# Side-chain changes in a nanobody against RsfS

The target was the bacterial ribosomal silencing factor RsfS.

Target sequence: MDSKERARRCAHYAMEKKGYNIRILEIGRLSDLADFLVFVSGNSDRQVQAIAEAVRLGLKRNEGTPPLAVEGMREGRWVLIDYGDVMVHVFQQPVRDFYDLEGMWSEAAEVPSSDRRENRGEKSAGRQ

Starting nanobody, numbered sequentially along the chain: EVQLVESGGGLVQPGGSLRLSCAASGFNFRTAAMSWVRQAPGKGLEWVATIFQFGNFKDYVDSVKGRFTISRDNAKKSLYLQMNSLRAEDTAVYYCAKIILATRNIEYRGQGTLVTVSS

Predicted starting complex, target first:
Amino acid sequence: MDSKERARRCAHYAMEKKGYNIRILEIGRLSDLADFLVFVSGNSDRQVQAIAEAVRLGLKRNEGTPPLAVEGMREGRWVLIDYGDVMVHVFQQPVRDFYDLEGMWSEAAEVPSSDRRENRGEKSAGRQ
Amino acid sequence: EVQLVESGGGLVQPGGSLRLSCAASGFNFRTAAMSWVRQAPGKGLEWVATIFQFGNFKDYVDSVKGRFTISRDNAKKSLYLQMNSLRAEDTAVYYCAKIILATRNIEYRGQGTLVTVSS
């Protein structure tokens, strides 16, 4: 499974627990730390934990991909899941706004996280 | 099995420079938020600087801004503190610390390295 598909599946599993403001940034040409970053927001420590666990279990169970590390799960304010090529950030929204990690990646290409409308081409304003 | 080993301390004259290093092992360094903290003789721990995983966020206590630079090398699992324009009040034992993400509370710290600024 390639890294872009892994990033998209992280976003998919995060949505199952109502993660929102989901963004996937392609950073591999800008940094050697990862190929993709996935950003997700939750409303509480429990929701952030549930989102992060859904990503972790979804990738393990359905893709056979355990993380290299998980940070911040106990506190549920900012959870980082490291898969090597993909890093997933799950924040409470105020923490995300304060640190503004996305700002340093303003030049990164964004990968669409919604699969239904984009994958079918049915919603193009130009009609396809 | 978490280990943090500081080095690079010593005796230096006011206005001098030192570079502290910290070798890390026993945890995933690339995902860790890291800090330098210090303890002057007879005083409590004082936070000095913090750096996040990507090096994109660096923060310093006001008294060292413009003089100290925190940096990291994730490939070498190393944390650094470049200290320029040193002053007598910078005399302290300096500790490398792995901190808890978002709270900045110390999770682990090393044994420290002594910096003495004296003429």
């Amino acid at each position: 499974m390639d890294s872009k598909e892994r990033a998209r599946r992280c976003a998919h599993y995060a949505m199952e627990k109502k993660g929102y403001n989901i963004r996937i940034l392609e950073i591999g040409r800008l940094s050697d730390l990862a190929d993709f970053l996935v950003f997700v927001s939750g409303n509480s420590d429990r929701q952030v934990q549930a989102i992060a666990e859904a990503v972790r279990l979804g990738l393990k169970r359905n893709e056979g991909t355990p993380p290299l590390a998980v940070e911040g799960m106990r506190e549920g304010r900012w959870v980082l899941i490291d898969y090597g090529d993909v890093m997933v950030h799950v924040f409470q929204q105020p923490v995300r706004d304060f640190y503004d990690l996305e700002g340093m990646w303003s030049e990164a290409a964004e990968v669409p996280s919604s699969d239904r409308r984009e994958n079918r081409g049915e919603k193009s304003a130009g009609r396809q | 099995e978490v280990q943090l080993v500081e080095s690079g301390g010593g005796l230096v004259q006011p206005g001098g420079s030192l570079r502290l290093s910290c070798a890390a092992s026993g945890f995933n360094f690339r995902t860790a938020a890291m800090s330098w903290v210090r303890q002057a003789p007879g005083k409590g721990l004082e936070w000095v600087a913090t750096i996040f995983q990507f090096g994109n966020f660096k923060d310093y206590v006001d008294s060292v801004k413009g003089r100290f630079t925190i940096s990291r090398d994730n490939a070498k699992k190393s944390l650094y503190l470049q200290m320029n324009s040193l002053r007598a009040e910078d005399t302290a034992v300096y500790y490398c610390a792995k901190i808890i993400l978002a709270t900045r509370n110390i999770e682990y710290r090393g044994q420290g390295t002594l910096v003495t600024v004296s003429s």

Nothing was measured in a laboratory, and every structure and outcome was a computed prediction.

## Candidate 1: Ala102Gly

For predicted binding to the target, Ala102Gly was highly beneficial. In the starting design, Ala102 of CDR3 rested against target Arg77, whereas glycine formed a backbone hydrogen bond to it. Target Glu71 also gained a hydrogen bond from binder Thr31 and a contact with binder Leu101. Removing the methyl group probably let the loop settle closer to the target strand. This candidate became the reference, the design on which further changes were made.

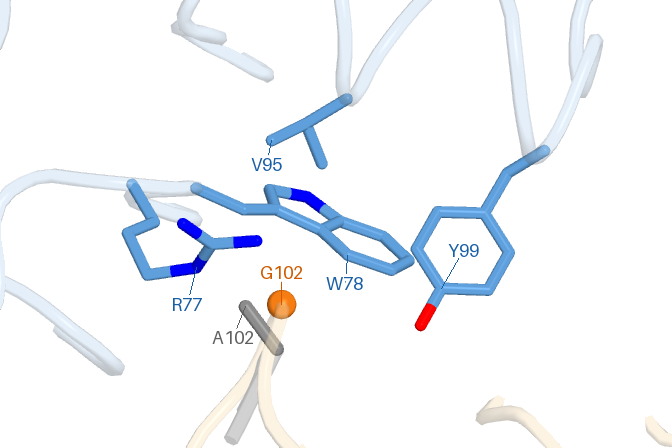
Ala102Gly, with the old residue in gray, the new one in orange, and target Arg77, Trp78, Val95 and Tyr99 in blue. The close-ups each come from a single predicted structure, whose polar contacts are dashed; some don't hold up in repeat predictions, and the text doesn't count them.

## Candidate 2: Phe54Leu, Leu101Met and Gly102Leu

With Phe54Leu, Leu101Met and Gly102Leu included, the binder was predicted to fall far short of the reference. Phe54 of CDR2 had covered a hydrophobic patch of target Ile27, Leu33, Leu37, Met87 and Trp105, but the candidate could not be placed reliably. Reduced coverage of that patch or crowding in CDR3 may have been responsible.

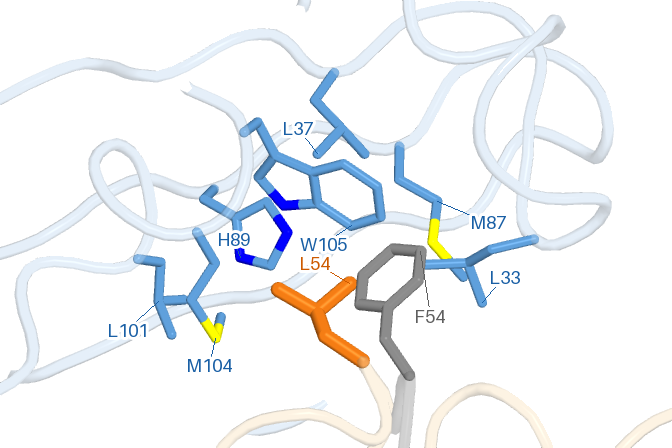
Phe54Leu among target residues including Leu33, Leu37, Met87 and Trp105.

## Candidate 3: Phe54Met, Lys98Tyr and Gly102Met

After Phe54Met, Lys98Tyr and Gly102Met, the modelled binder held the target far more loosely than the reference did, with no dependable binding position. The changes removed an aromatic ring, the lysine that formed a salt bridge with target Glu71, and the glycine beside target Arg77. Their separate costs could not be distinguished.

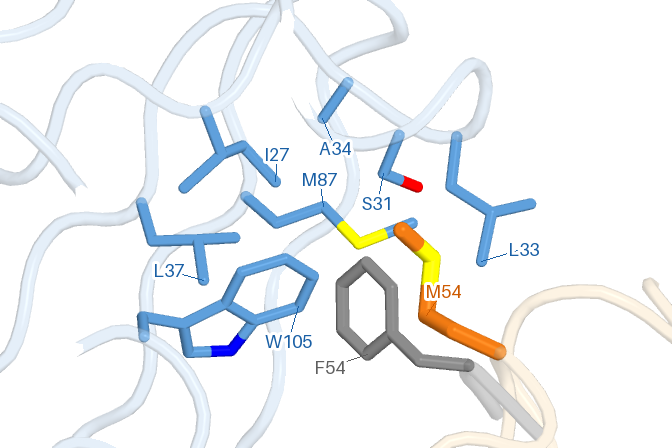
Phe54Met laid onto the reference pose, near target Ile27, Leu33, Leu37, Met87 and Trp105.

## Candidate 4: Ala32Arg

The computed verdict on Ala32Arg was strongly destabilizing for binding. Ala32 of CDR1 had only grazed target Glu71. Although arginine can pair with glutamate, no credible complex emerged, which suggested too little room for so long a side chain.

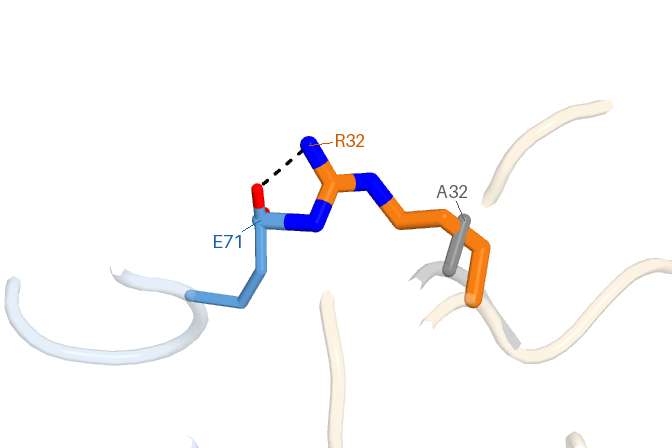
Ala32Arg beside target Glu71.

## Candidate 5: Phe57Ile

Modelling suggested that Phe57Ile had little effect on recognition of the target. In CDR2, Phe57 had lain against target Tyr99 and Met104, while isoleucine met target Leu101 and Met104. One hydrophobic contact apparently made up for another, and the reference kept Phe57.

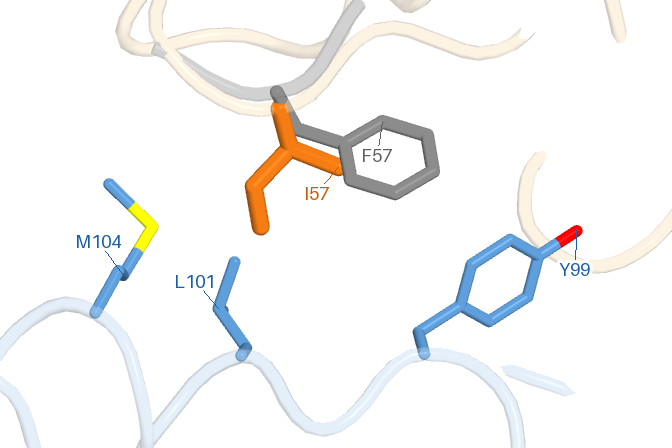
Phe57Ile with target Tyr99, Leu101 and Met104.

## Candidate 6: Arg30Lys, Gln53Asn and Gly102Leu

The binder with Arg30Lys, Gln53Asn and Gly102Leu greatly underperformed the reference in the prediction, and its placement was uncertain. Arg30 of CDR1 had formed a salt bridge with target Asp82 and hydrogen bonds to the target backbone at Leu33 and Gly84, a network that lysine could struggle to reproduce. Gln53 of CDR2 had touched target Leu80. Crowding at binder position 102 was again plausible, though not tested alone.

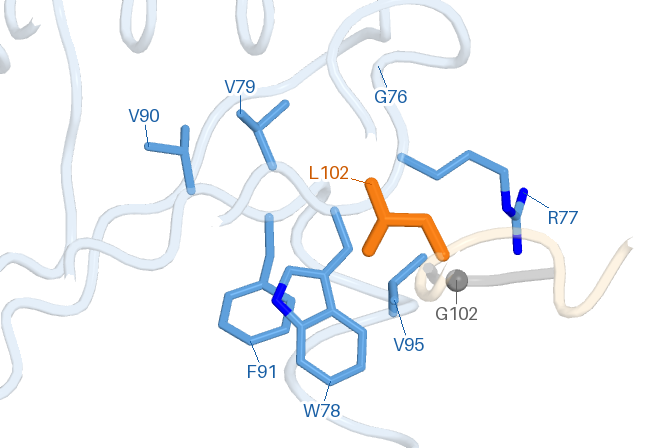
Gly102Leu laid onto the reference pose, near target Gly76, Arg77, Trp78 and Val95.

## Candidate 7: Ala32Ser and Lys98Gln

For predicted binding, Ala32Ser with Lys98Gln was very harmful. Both original residues faced target Glu71, and the candidate had no trustworthy binding position. Neutral glutamine could not preserve the salt bridge, a likely cause, although the serine may also have contributed.

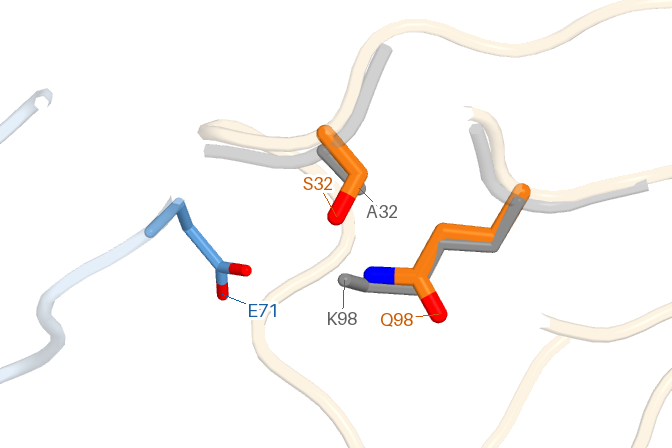
Lys98Gln and Ala32Ser around target Glu71.

## Candidate 8: Leu101Gln

With Leu101Gln included, the binder was expected to underperform the reference. Glutamine in CDR3 touched target Glu71 and Trp78 just as leucine had, so the contacts did not explain the drop. A nonpolar side chain may simply have suited the tryptophan ring better.

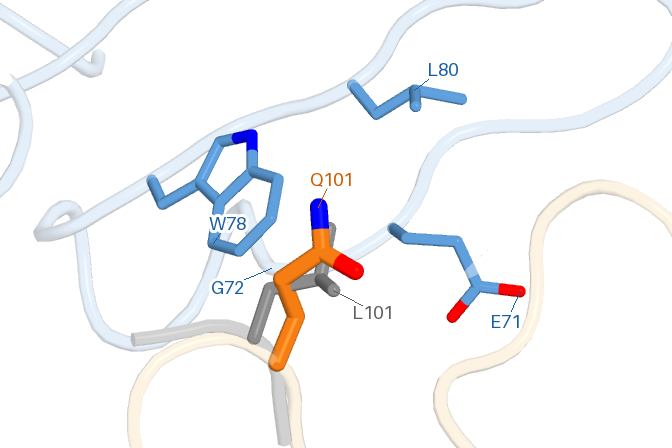
Binder Leu101Gln with target Glu71, Gly72, Trp78 and Leu80.

## Candidate 9: Phe52Ile and Phe54Tyr

After Phe52Ile and Phe54Tyr, the binder was predicted to hold the target more tightly than the reference did. Tyr54 retained target Leu33, Leu37 and Met87, exchanged Ile27 and Trp105 for His89, Leu101 and Met104, and formed a hydrogen bond to His89. Ile52, also in CDR2, kept target Trp78 and Tyr99 but lost target Leu101.

Tyrosine seemed well suited to a hydrophobic patch containing a polar partner, though neither change was made alone. This candidate became the reference.

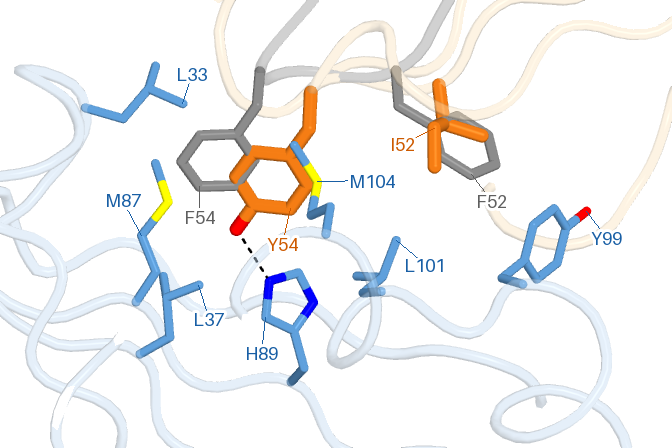
Phe54Tyr and Phe52Ile near target Leu33, Leu37, Met87, His89 and Tyr99.

## Candidate 10: Lys98Thr and Gly102Asp

The computed verdict on Lys98Thr with Gly102Asp was strongly destabilizing for binding. Aspartate might have paired with target Arg77, but no reliable complex was found. Losing the salt bridge to target Glu71, adding a side chain at binder position 102, or both could have accounted for this.

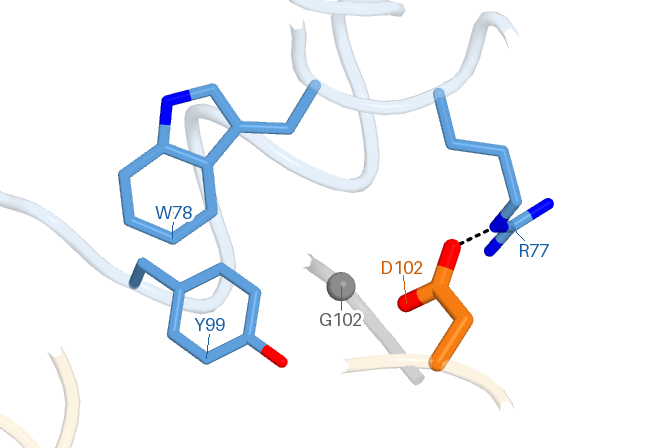
Gly102Asp with target Arg77, Trp78 and Tyr99.

## Candidate 11: Arg30His and Tyr54Phe

Modelling suggested that Arg30His with Tyr54Phe left recognition about the same. His30 replaced the arginine network with a hydrogen bond to target Asp82, and Phe54 lost target Leu37, Met87 and His89. These sparser contacts did not explain the tie, which argued that neither the arginine nor the tyrosine hydroxyl was indispensable. The reference was unchanged.

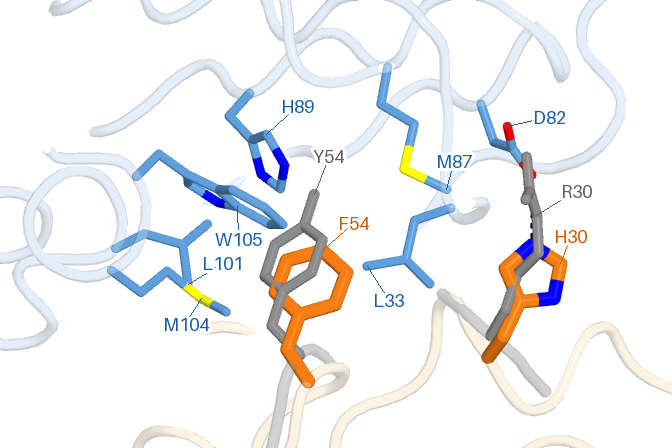
Tyr54Phe and Arg30His near target Leu33, Asp82, Met87 and His89.

## Candidate 12: Gln53Trp and Phe57Val

The binder with Gln53Trp and Phe57Val underperformed the reference in predicted binding. Trp53 kept target Leu80 and reached Leu33, Met87 and His89, but gave up Trp78. Val57 lost target Phe98 and Tyr99 and only brushed Met104. Binder Ile52 also lost target Tyr99, and binder Tyr54 lost target Met87. The bulky indole may have displaced its neighbours, or valine may have been too short.

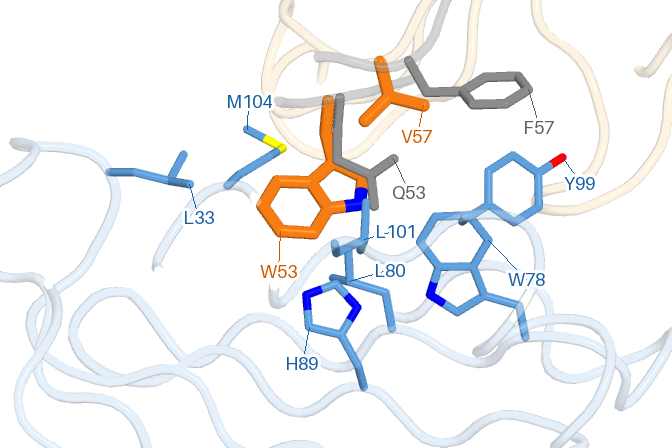
Gln53Trp and Phe57Val near target Trp78, Leu80, His89, Tyr99 and Met104.

## Candidate 13: Thr31Ser, Ile52Phe and Thr103Asp

For predicted binding, Thr31Ser, Ile52Phe and Thr103Asp were together beneficial. Ser31 of CDR1 kept the hydrogen bond to target Glu71 and the contact with Asp82, while releasing Leu80. The restored Phe52 regained target Leu101. Asp103 of CDR3 only skimmed target Arg77 and Tyr99, without a salt bridge.

Elsewhere, binder Arg30 and framework Asn74 gained packing against target Leu33, and binder Tyr54 reached target Trp105, although some other contacts were lost. The gain may have reflected a small resettling of the interface and could not be assigned to one change. All three were carried into the new reference.

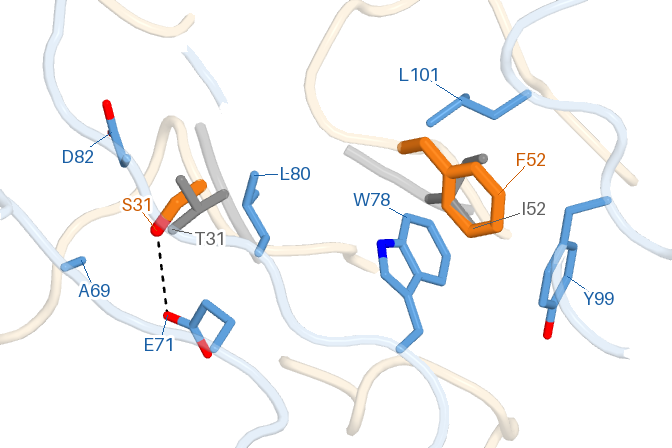
Thr31Ser and Ile52Phe near target Glu71, Trp78, Asp82, Tyr99 and Leu101.

## Candidate 14: Ser31Arg and Leu101Ile

With Ser31Arg and Leu101Ile included, the binder was expected to trail the reference by a wide margin. The binder shifted, and Arg31 left target Glu71 to take up Asp82, Leu33 and Gly84, the partners of binder Arg30 in the reference. Arg30 paired with target Asp32, while binder Asn28 lost target Ala69 and Asp82. Ile101 added target Leu80 and a backbone hydrogen bond to Glu71. Competition between the adjacent arginines may have pulled CDR1 out of register.

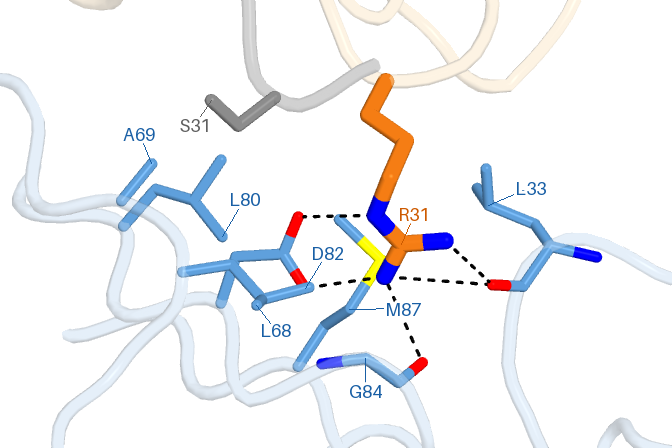
Ser31Arg near target Leu33, Ala69, Asp82 and Gly84.

## Candidate 15: Asn28Thr

After Asn28Thr, the modelled binder held the target about as tightly as the reference did. Thr28 of CDR1 stayed against target Ala69 but lost the hydrogen bond to Asp82. Binder Ser31 switched its own hydrogen bond from target Glu71 to Asp82, perhaps compensating. The change was not kept.

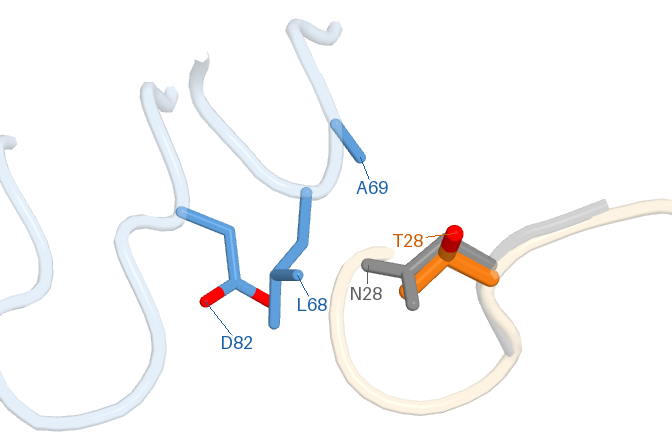
Asn28Thr with target Leu68, Ala69 and Asp82.

## Candidate 16: Ser31Gln, Asn56Leu and Phe57Trp

Modelling suggested that Ser31Gln, Asn56Leu and Phe57Trp severely hindered recognition. Gln31 lay against target Leu80, Asp82 and Met87 without the hydrogen bond to Glu71. In CDR2, Leu56 kept target Met104 and Trp105, and Trp57 kept target Tyr99 while adding Met104. A longer side chain at position 31 was again a suspect, but the contacts did not fully explain so large a drop.

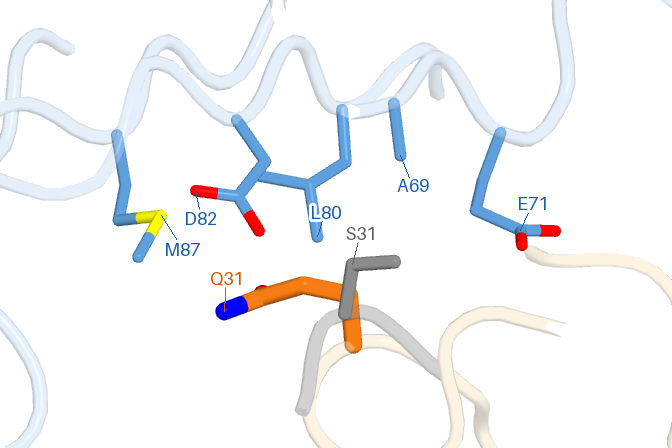
Ser31Gln with target Ala69, Glu71, Leu80, Asp82 and Met87.

## Candidate 17: Gln53Met and Ile99Thr

The binder with Gln53Met and Ile99Thr roughly matched the reference in predicted binding. Met53 kept target Leu80 and added Leu33, while neither residue at CDR3 position 99 touched the target consistently. The extra hydrophobic contact brought no evident gain, and neither change was kept.

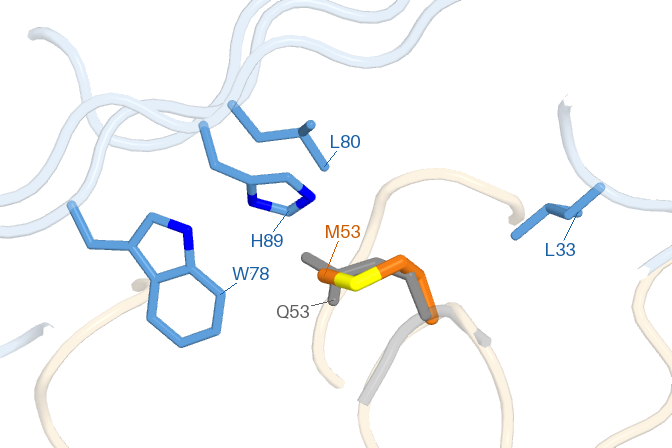
Gln53Met with target Leu33, Trp78, Leu80 and His89.

## The resulting design

Candidate 13 was the best overall, with predicted binding far better than that of the starting nanobody. It carried Thr31Ser, Phe54Tyr, Ala102Gly and Thr103Asp.

Final sequence: EVQLVESGGGLVQPGGSLRLSCAASGFNFRSAAMSWVRQAPGKGLEWVATIFQYGNFKDYVDSVKGRFTISRDNAKKSLYLQMNSLRAEDTAVYYCAKIILGDRNIEYRGQGTLVTVSS

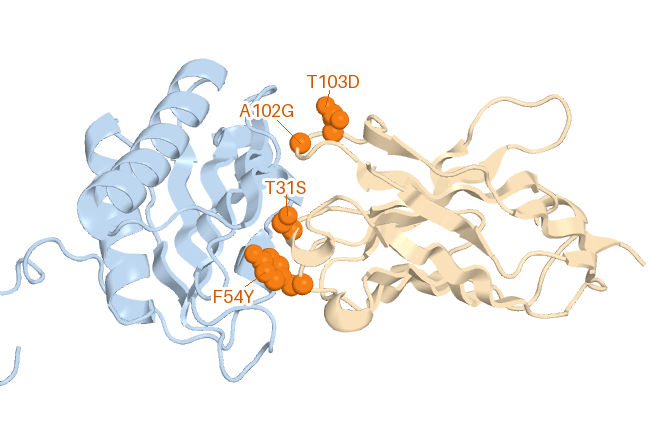
The whole final complex, with RsfS in pale blue, the nanobody in pale orange and the side chains that differ from the start as orange spheres.

## What the predictions favored against RsfS

In CDR3, the predictions favored glycine at 102, hydrogen-bonded through its backbone to target Arg77, and leucine over glutamine at 101 against target Trp78. Lys98 opposite target Glu71 also appeared important, although it was only replaced alongside other changes.

In CDR2, they favored an aromatic ring at 54 on the target patch around Leu33, Leu37 and Met87, with tyrosine also able to hydrogen-bond to His89. Phenylalanine or isoleucine served at 52 and 57, near target Tyr99. In CDR1, they favored a small hydroxyl-bearing residue at 31 and a hydrogen-bond donor at 30 for target Asp82. Binder positions 28, 53 and 99 tolerated some variation.

The clearest things to avoid were arginine at 32 and glutamine at 101. Combinations that put larger side chains at 102, put long ones at 31, removed Lys98 or removed the ring at 54 were all predicted to bind far worse.